The target was the flagellar FliJ protein from Nitrosomonas.

Target sequence: MATLHSLKRLLEHAQQQLDDSATKLARLNLKQQESEKTLKLLVDYRRSYQNRIMASAEDGIDPVEWRNYQAFIGKLDTAIGEQQKVVARSLQHTAAGHAEFHAHRRRLKSYGTLAQRHQLDHAAQLSKQEQRQQDEHTTNGISHRSRSR

Starting nanobody, numbered sequentially along the chain: EVQLVESGGRLVRTGGSLRLSCAASGYGFKYSAMGWFRQAPGKEREVVAAIIGVVGIAWYADSVKGRFTISRDNAKNTVYLQMNSLKPEDTAVYYCARANRPTPGPLRPSEVDYWGQGTQVTVSS

A model of the two together, with the target as the first chain:
């Protein structure tokens, strides 16, 4: 797979990619919230205008006022439709950003597990080597024959 | 606190052009409905044009359609009224108006939360 040096580099790159994706996701969430606020504002305007015209209609409405109402509601409906598309696209972008973030998180965890296993294997080999050297030193170099007691 | 400051009113001849500006202070400008009203001598204040929210949907009174254009610059918190092909009947004090949300497109004076001081536009024969 990779040397410990190579695994460390992979962890560093994966951590950077995770951090970048988290920043991107935060920005996408803010853009989504802004787009939803704009849509709510348009819907609220349309509702208020409709309510005002309906109240005026109970007393009889001037034909010019009615035509102006129809024209303006049409503009609002067009804007609402376009804003609904903006919201839908922002949701898609946020979902993609979320998926990207999770993919980087999984990769970082995977490299972390491999690096930890490699480190444990290396430490076990060093412990074995140290124990063998101590045993050989005791048997060959510091045995009862070389120490007086 | 919201404050509205109009500028640009002056004497112009029939057929001339004039641009009014309204500098707004206070937060929430981006989402507010803004408009221009006018009041000629002896007449009630009437809405001339309105512009809604960040998307900039514009409404115009029939008497000014095709001649006047309302616009907004959210970076400068400013609303403009470009007036072309001016007529003597356009003579009036022009007022900038702001309504907090949600307020329908053609603003009524009763729906306005903040008024400017007004700027005089005079169109000579």
């Amino acid at each position: 797979m990779a040397t410990l040096h190579s695994l460390k580099r992979l962890l560093e790159h994966a951590q950077q990619q995770l951090d970048d994706s988290a920043t991107k996701l935060a920005r996408l969430n803010l853009k989504q919230q802004e787009s939803e606020k704009t849509l709510k504002l348009l819907v609220d305007y349309r509702r208020s205008y409709q309510n005002r015209i309906m109240a005026s209609a109970e007393d009889g409405i001037d034909p010019v006022e009615w035509r102006n109402y129809q024209a303006f509601i049409g503009k609002l409906d067009t804007a609402i439709g376009e804003q609904q598309k903006v919201v839908a696209r922002s949701l898609q972008h946020t979902a993609a950003g979320h998926a990207e973030f999770h993919a980087h998180r999984r990769r970082l965890k995977s490299y972390g597990t491999l690096a930890q296993r490699h480190q444990l294997d290396h430490a076990a080999q060093l412990s074995k080597q140290e124990q063998r050297q101590q045993d050989e030193h005791t048997t060959n170099g510091i045995s009862h024959r070389s120490r007086s007691r | 606190e919201v404050q509205l400051v109009e500028s640009g009113g002056r004497l112009v001849r029939t057929g001339g052009s004039l641009r009014l500006s309204c500098a707004a202070s206070g937060y929430g400008f981006k989402y507010s409905a803004m408009g221009w009203f006018r009041q000629a001598p002896g007449k009630e204040r009437e809405v001339v044009a309105a512009i809604i929210g960040v998307v900039g949907i514009a409404w115009y009174a029939d008497s000014v359609k095709g001649r006047f254009t309302i616009s907004r610059d959210n970076a400068k918190n400013t609303v403009y009224l470009q007036m072309n092909s001016l007529k003597p009947e356009d003579t009036a004090v022009y007022y900038c108006a702001r309504a907090n949300r949600p307020t329908p497109g053609p603003l009524r004076p009763s729906e306005v939360d903040y008024w400017g001081q007004g700027t005089q536009v005079t169109v000579s024969s």

All structures and outcomes here were predictions, obtained by evaluating computer-built interfaces rather than by measuring binding.

The first design combined Lys30Arg and Tyr31Asp in the binder's CDR1, and the modelled interface was essentially unchanged. One swap preserved a positive charge, while the other replaced an aromatic ring with a short acid. Neither version could be placed reliably on the target, so there were no contacts to compare. The starting nanobody remained the parent sequence.

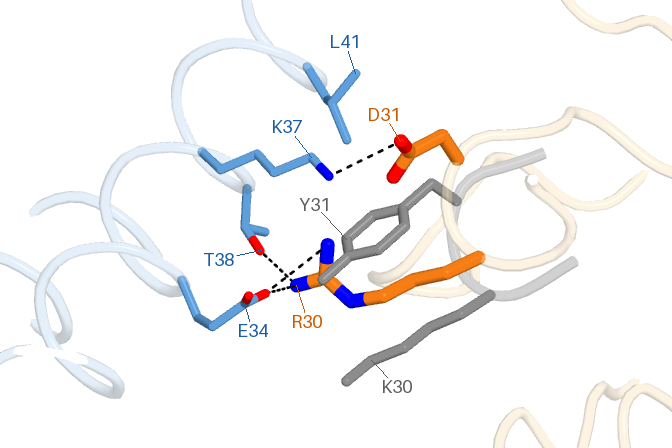
Binder swaps Lys30Arg and Tyr31Asp with target Glu34, Lys37, Thr38 and Leu41, showing old side chains in gray, new ones in orange and target residues in blue. Only one of the repeated predictions is pictured each time, with dashes for its possible hydrogen bonds; the discussion ignores those that don't recur across predictions.

With Val55Ile in CDR2 and Pro106Gly in CDR3, the modelled interface deteriorated. The swaps enlarged a hydrophobic side chain and removed a ring that restrains the backbone. The binding arrangement was uncertain before and after, leaving the decline unexplained, and both were dropped.

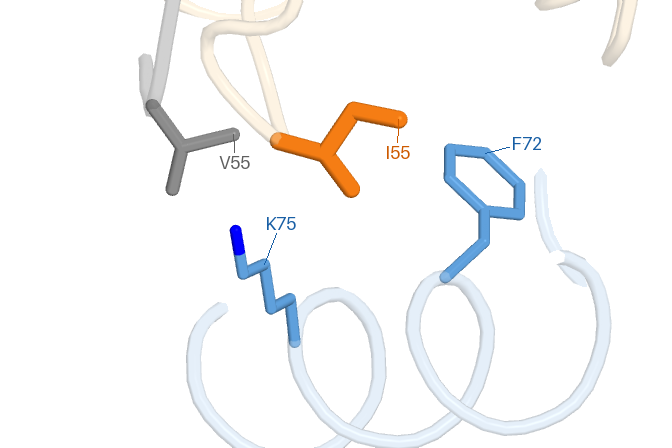
Binder swap Val55Ile with target Phe72 and Lys75, the old binder superimposed on the new pose.

Arg101Val and Gly105Leu, both in CDR3, made no appreciable difference. The loop lost a charge and became more hydrophobic, but the nanobody still had no well-defined position on FliJ. The parent sequence was retained.

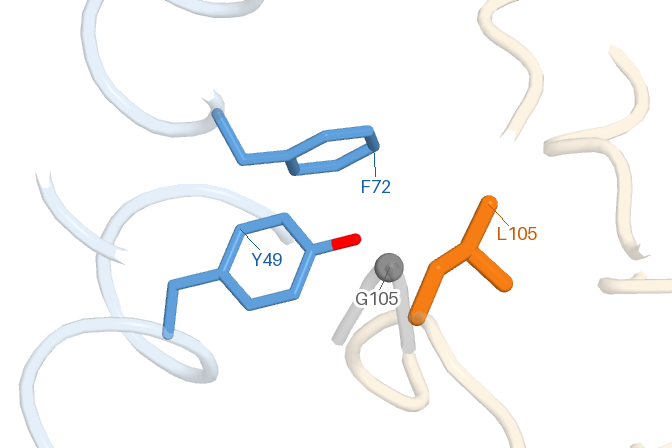
Binder swap Gly105Leu with target Tyr49 and Phe72.

Pairing Lys30Tyr in CDR1 with Ile57Lys in CDR2 made the modelled interface deteriorate. This removed a positive charge from one loop and put one in place of a hydrophobic residue in the other. No dependable contacts were available to explain the result, and neither swap was kept.

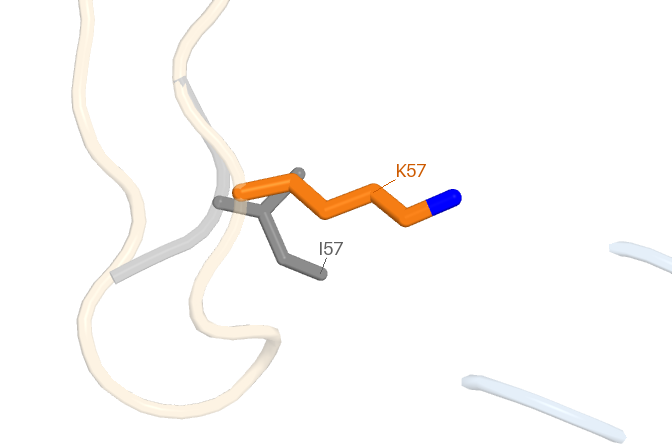
Binder swap Ile57Lys, with the old binder overlaid on the new pose and no target residue near enough to draw.

The next design carried Ala33Gln in CDR1 and Pro104Gly in CDR3, and the modelled interface improved. The nanobody now took up a credible position against the target's helices. Its Gln33 lay against target Tyr45 and formed a backbone hydrogen bond with it, while its Gly104 formed one with target Arg52. Glutamine's longer reach or glycine's flexibility may have let the loops settle, but their contributions could not be separated. This design became the parent sequence.

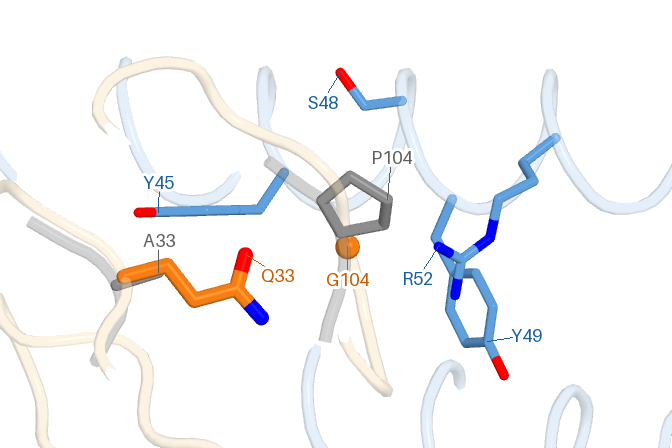
Binder swaps Ala33Gln and Pro104Gly with target Tyr45, Ser48, Tyr49 and Arg52.

Ile52Leu in CDR2 and Asn100Asp in CDR3 improved the modelled interface greatly. Their own contacts did not explain why: Leu52 rested against target Tyr45 and Phe72 just as isoleucine had, and position 100 had no consistent target partner in either form. Elsewhere, binder Gly53 and Thr103 gained backbone hydrogen bonds with target Tyr45 and Ser48, respectively, and binder Pro102 met target Leu41. Target Tyr45 meanwhile lost a backbone hydrogen bond with binder Tyr31 and its packing with binder Gln33. This suggested that the loops had reseated, and both swaps were carried forward.

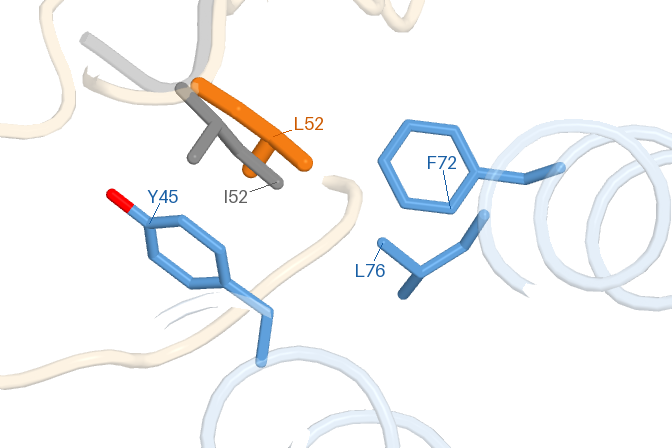
Binder swap Ile52Leu with target Tyr45, Phe72 and Leu76.

When the reversal Leu52Ile was combined with Ala99Lys in CDR3, the modelled interface deteriorated sharply. Binder Ile52 kept target Tyr45 but lost Phe72, and the new lysine found no stable partner. Added packing of binder Gln33 with target Tyr45, and binder Ile57 with target Ala79, did not compensate. Leucine's shape may have suited the aromatic pair better, although isoleucine had reached both rings earlier and the lysine could equally have disturbed CDR3. Both swaps were discarded.

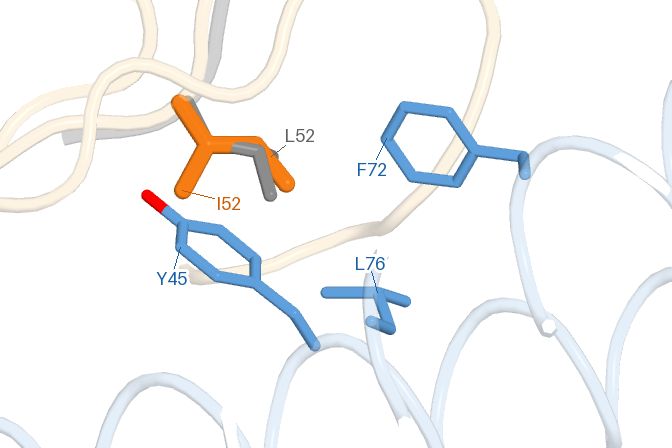
Binder swap Leu52Ile with target Tyr45, Phe72 and Leu76.

Gly53Val in CDR2 together with Glu111Asp in CDR3 improved the modelled interface. Position 53 gave up its backbone hydrogen bond with target Tyr45 and made no lasting contact as valine, but binder Ser32 acquired such a bond with the same tyrosine. Binder Asp111 preserved the salt bridge to target Arg52 on a shorter side chain. A stiffer CDR2 or a less mobile ion pair might have accounted for the gain. Both swaps entered the parent sequence.

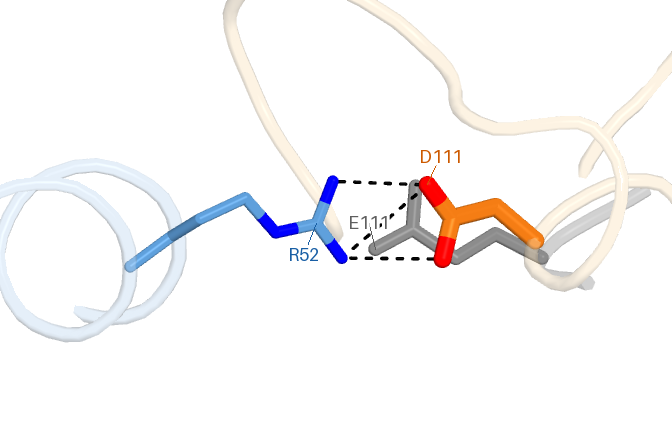
Binder swap Glu111Asp with target Arg52.

A design with Ala58Leu in CDR2 and Gly105Ile in CDR3 showed a large deterioration. Both small residues had only grazed target Phe72, with the glycine also brushing target Tyr49. Binder Leu58 now made a backbone hydrogen bond with target Tyr-neighbouring helix residue Lys75, while binder Ile105 made one with target Tyr49 and leaned on Phe72. Binder Arg108 also gained a salt bridge to target Glu65. However, binder Ser32, Leu52 and Lys65 lost their respective contacts with target Tyr45, Phe72 and Asn68. The extra bulk probably shifted the nanobody, and the parent sequence stood.

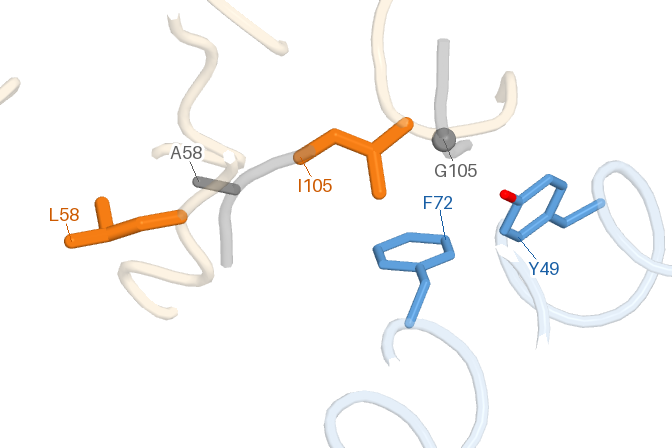
Binder swaps Ala58Leu and Gly105Ile with target Tyr49 and Phe72.

After Tyr31Glu in CDR1 and Thr103Tyr in CDR3, the modelled interface held about level. Like the tyrosine before it, binder Glu31 lay against target Lys37 and Leu41, and it added a salt bridge to that lysine. Binder Tyr103 retained the backbone-to-backbone hydrogen bond with target Tyr49 and added packing against target Arg52. The extra contacts brought no clear benefit, perhaps because polar groups must shed water to make them. Neither swap was adopted.

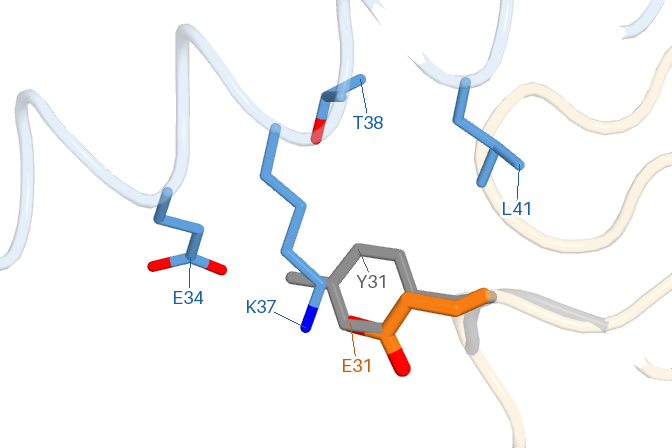
Binder swap Tyr31Glu with target Glu34, Lys37, Thr38 and Leu41.

Leu52Gly and Trp59Pro, both in CDR2, caused the modelled interface to deteriorate severely. In the parent sequence, Leu52 had covered target Tyr45 and Phe72, and Trp59 had also pressed against that phenylalanine. Without these side chains, the nanobody could no longer be positioned with confidence. Loss of hydrophobic packing was a likely cause, though glycine and proline could also have distorted the backbone. The design was set aside.

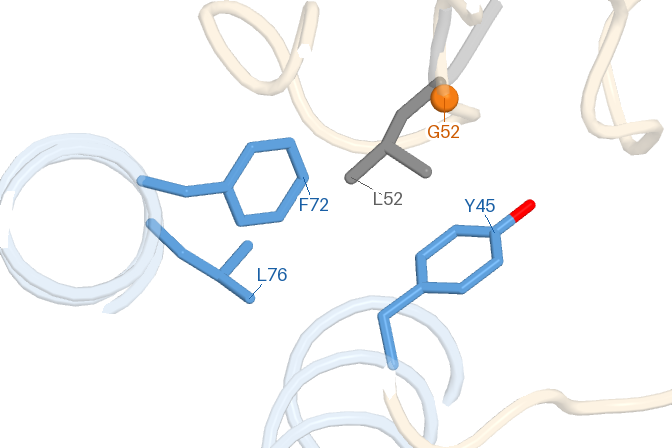
Binder swap Leu52Gly with target Tyr45, Phe72 and Leu76, the variant superimposed on the parent's pose.

Combining Tyr31Val in CDR1 with Arg108Asp in CDR3 led to a marked deterioration. Binder Val31 only skimmed target Leu41 and Tyr45, whereas tyrosine had packed against target Lys37 and Leu41. Binder Arg108 had rested against target Arg52 despite their like charges, and the shorter aspartate hardly reached it, forming no salt bridge. Binder Ile57 gained target Ala79, but binder Ser32, Leu52 and Thr103 lost their respective links to target Tyr45, Phe72 and Tyr49. Shortening either side chain may have loosened the wider fit, and neither swap was retained.

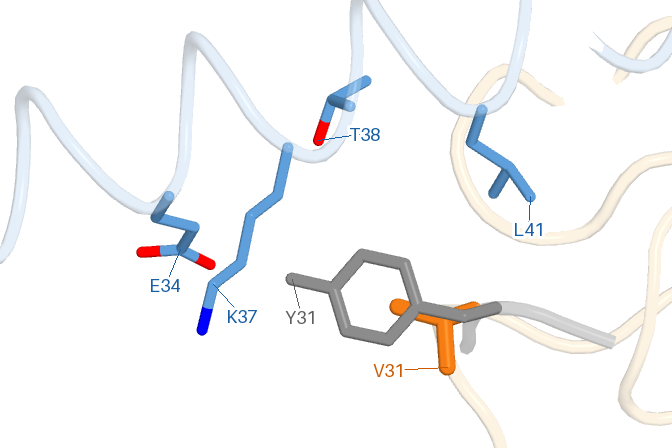
Binder swap Tyr31Val with target Glu34, Lys37, Thr38 and Leu41.

The CDR2 swaps Val54Ile and Trp59Tyr left the modelled interface much as it was. Position 54 still packed against target Thr38 and position 59 against target Phe72, suggesting that similar aliphatic and aromatic side chains could do the same jobs. The backbone hydrogen bond between binder Ser32 and target Tyr45 disappeared without an evident net cost. The parent sequence stayed the same.

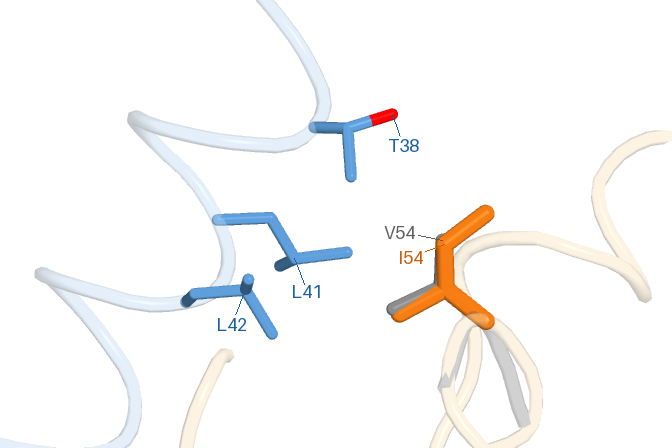
Binder swap Val54Ile with target Thr38, Leu41 and Leu42.

With Gly104Leu and Arg108Thr in CDR3, the modelled interface deteriorated steeply. Binder Gly104 had made only glancing contact with target Tyr45, Tyr49 and Phe72, whereas leucine pressed against target Ser48, Tyr49 and Arg52. Binder Thr108 kept little of arginine's contact with target Arg52. Again binder Ile57 reached target Ala79, while binder Ser32, Leu52 and Thr103 lost their links to target Tyr45, Phe72 and Tyr49. Crowding at 104, lost packing at 108 or both could have displaced the loops. The swaps were not kept.

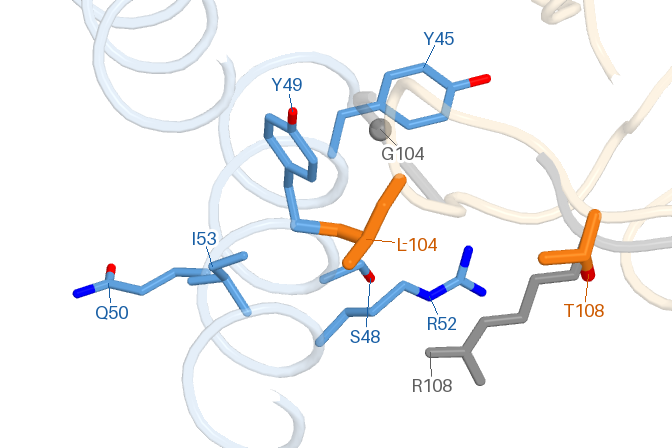
Binder swaps Gly104Leu and Arg108Thr with target residues including Tyr45, Ser48, Tyr49 and Arg52.

Tyr31Val alongside Gln33Lys in CDR1 produced a large deterioration. Binder Val31 again traded packing against target Lys37 and Leu41 for a light touch on target Leu41 and Tyr45, while binder Lys33 engaged Tyr45 more fully than glutamine had. Binder Gly104 gained backbone hydrogen bonds with target Ser48 and Arg52, but binder Ser32 and Thr103 lost theirs with target Tyr45 and Tyr49. Valine's short reach was a plausible cause, since the longer glutamate had kept the packing, but Tyr31Val was never tested alone. This design was also dropped.

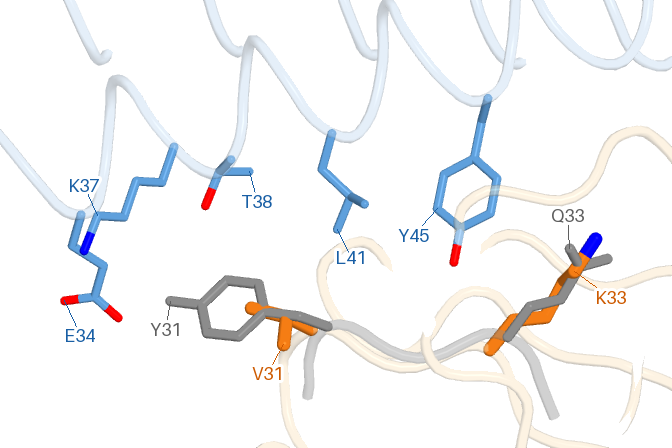
Binder swaps Tyr31Val and Gln33Lys with target Glu34, Lys37, Thr38, Leu41 and Tyr45.

The best design overall carried Ala33Gln, Ile52Leu, Gly53Val, Asn100Asp, Pro104Gly and Glu111Asp. Its modelled interface was greatly improved over the start and was predicted with confidence.

Best sequence: EVQLVESGGRLVRTGGSLRLSCAASGYGFKYSQMGWFRQAPGKEREVVAAILVVVGIAWYADSVKGRFTISRDNAKNTVYLQMNSLKPEDTAVYYCARADRPTGGPLRPSDVDYWGQGTQVTVSS

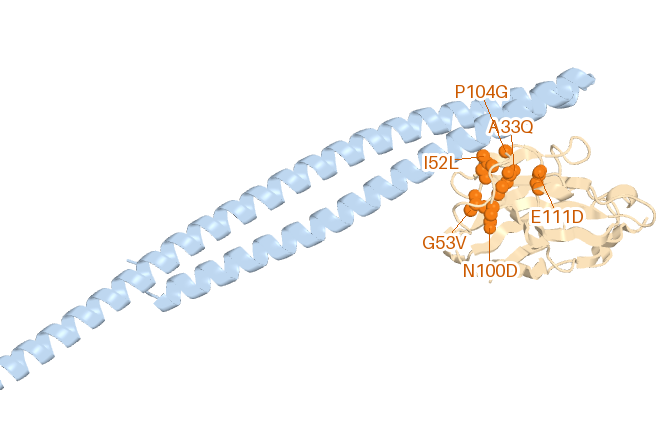
The whole final complex, with the target in pale blue, the binder in pale orange and side chains that differ from the start as orange spheres.

The predictions favored a binder that covered the target's hydrophobic helical surface with CDR2. Binder Leu52 spanned target Tyr45 and Phe72, supported at Phe72 by an aromatic residue, tryptophan or tyrosine, at binder position 59. Aliphatic residues at binder positions 54 and 55 met target Thr38 and Leu42, and binder Ile57 covered target Phe72, Lys75 and Leu76. In CDR1, position 31 appeared to need enough length to lie along target Lys37 and Leu41.

In CDR3, the favored arrangement kept glycines at 104 and 105. Binder Pro102 sat against target Asp44 and Tyr45 with a backbone hydrogen bond to Ser48, while binder Pro106 and the backbone of position 103 held target Tyr49. Binder Asp111 and Arg108 supplied an acid and a long packing partner for target Arg52. Binder Lys30 added a salt bridge to target Glu34, and framework Lys65 a hydrogen bond to target Asn68.

Although paired swaps left individual effects uncertain, the predictions argued against adding bulk at binder positions 58, 99, 104 and 105, placing short side chains at 31 and 108, or stripping the hydrophobic groups from 52 and 59. New contacts never made up for a fit in which binder position 52 left target Phe72 or binder position 103 lost its backbone bond with target Tyr49.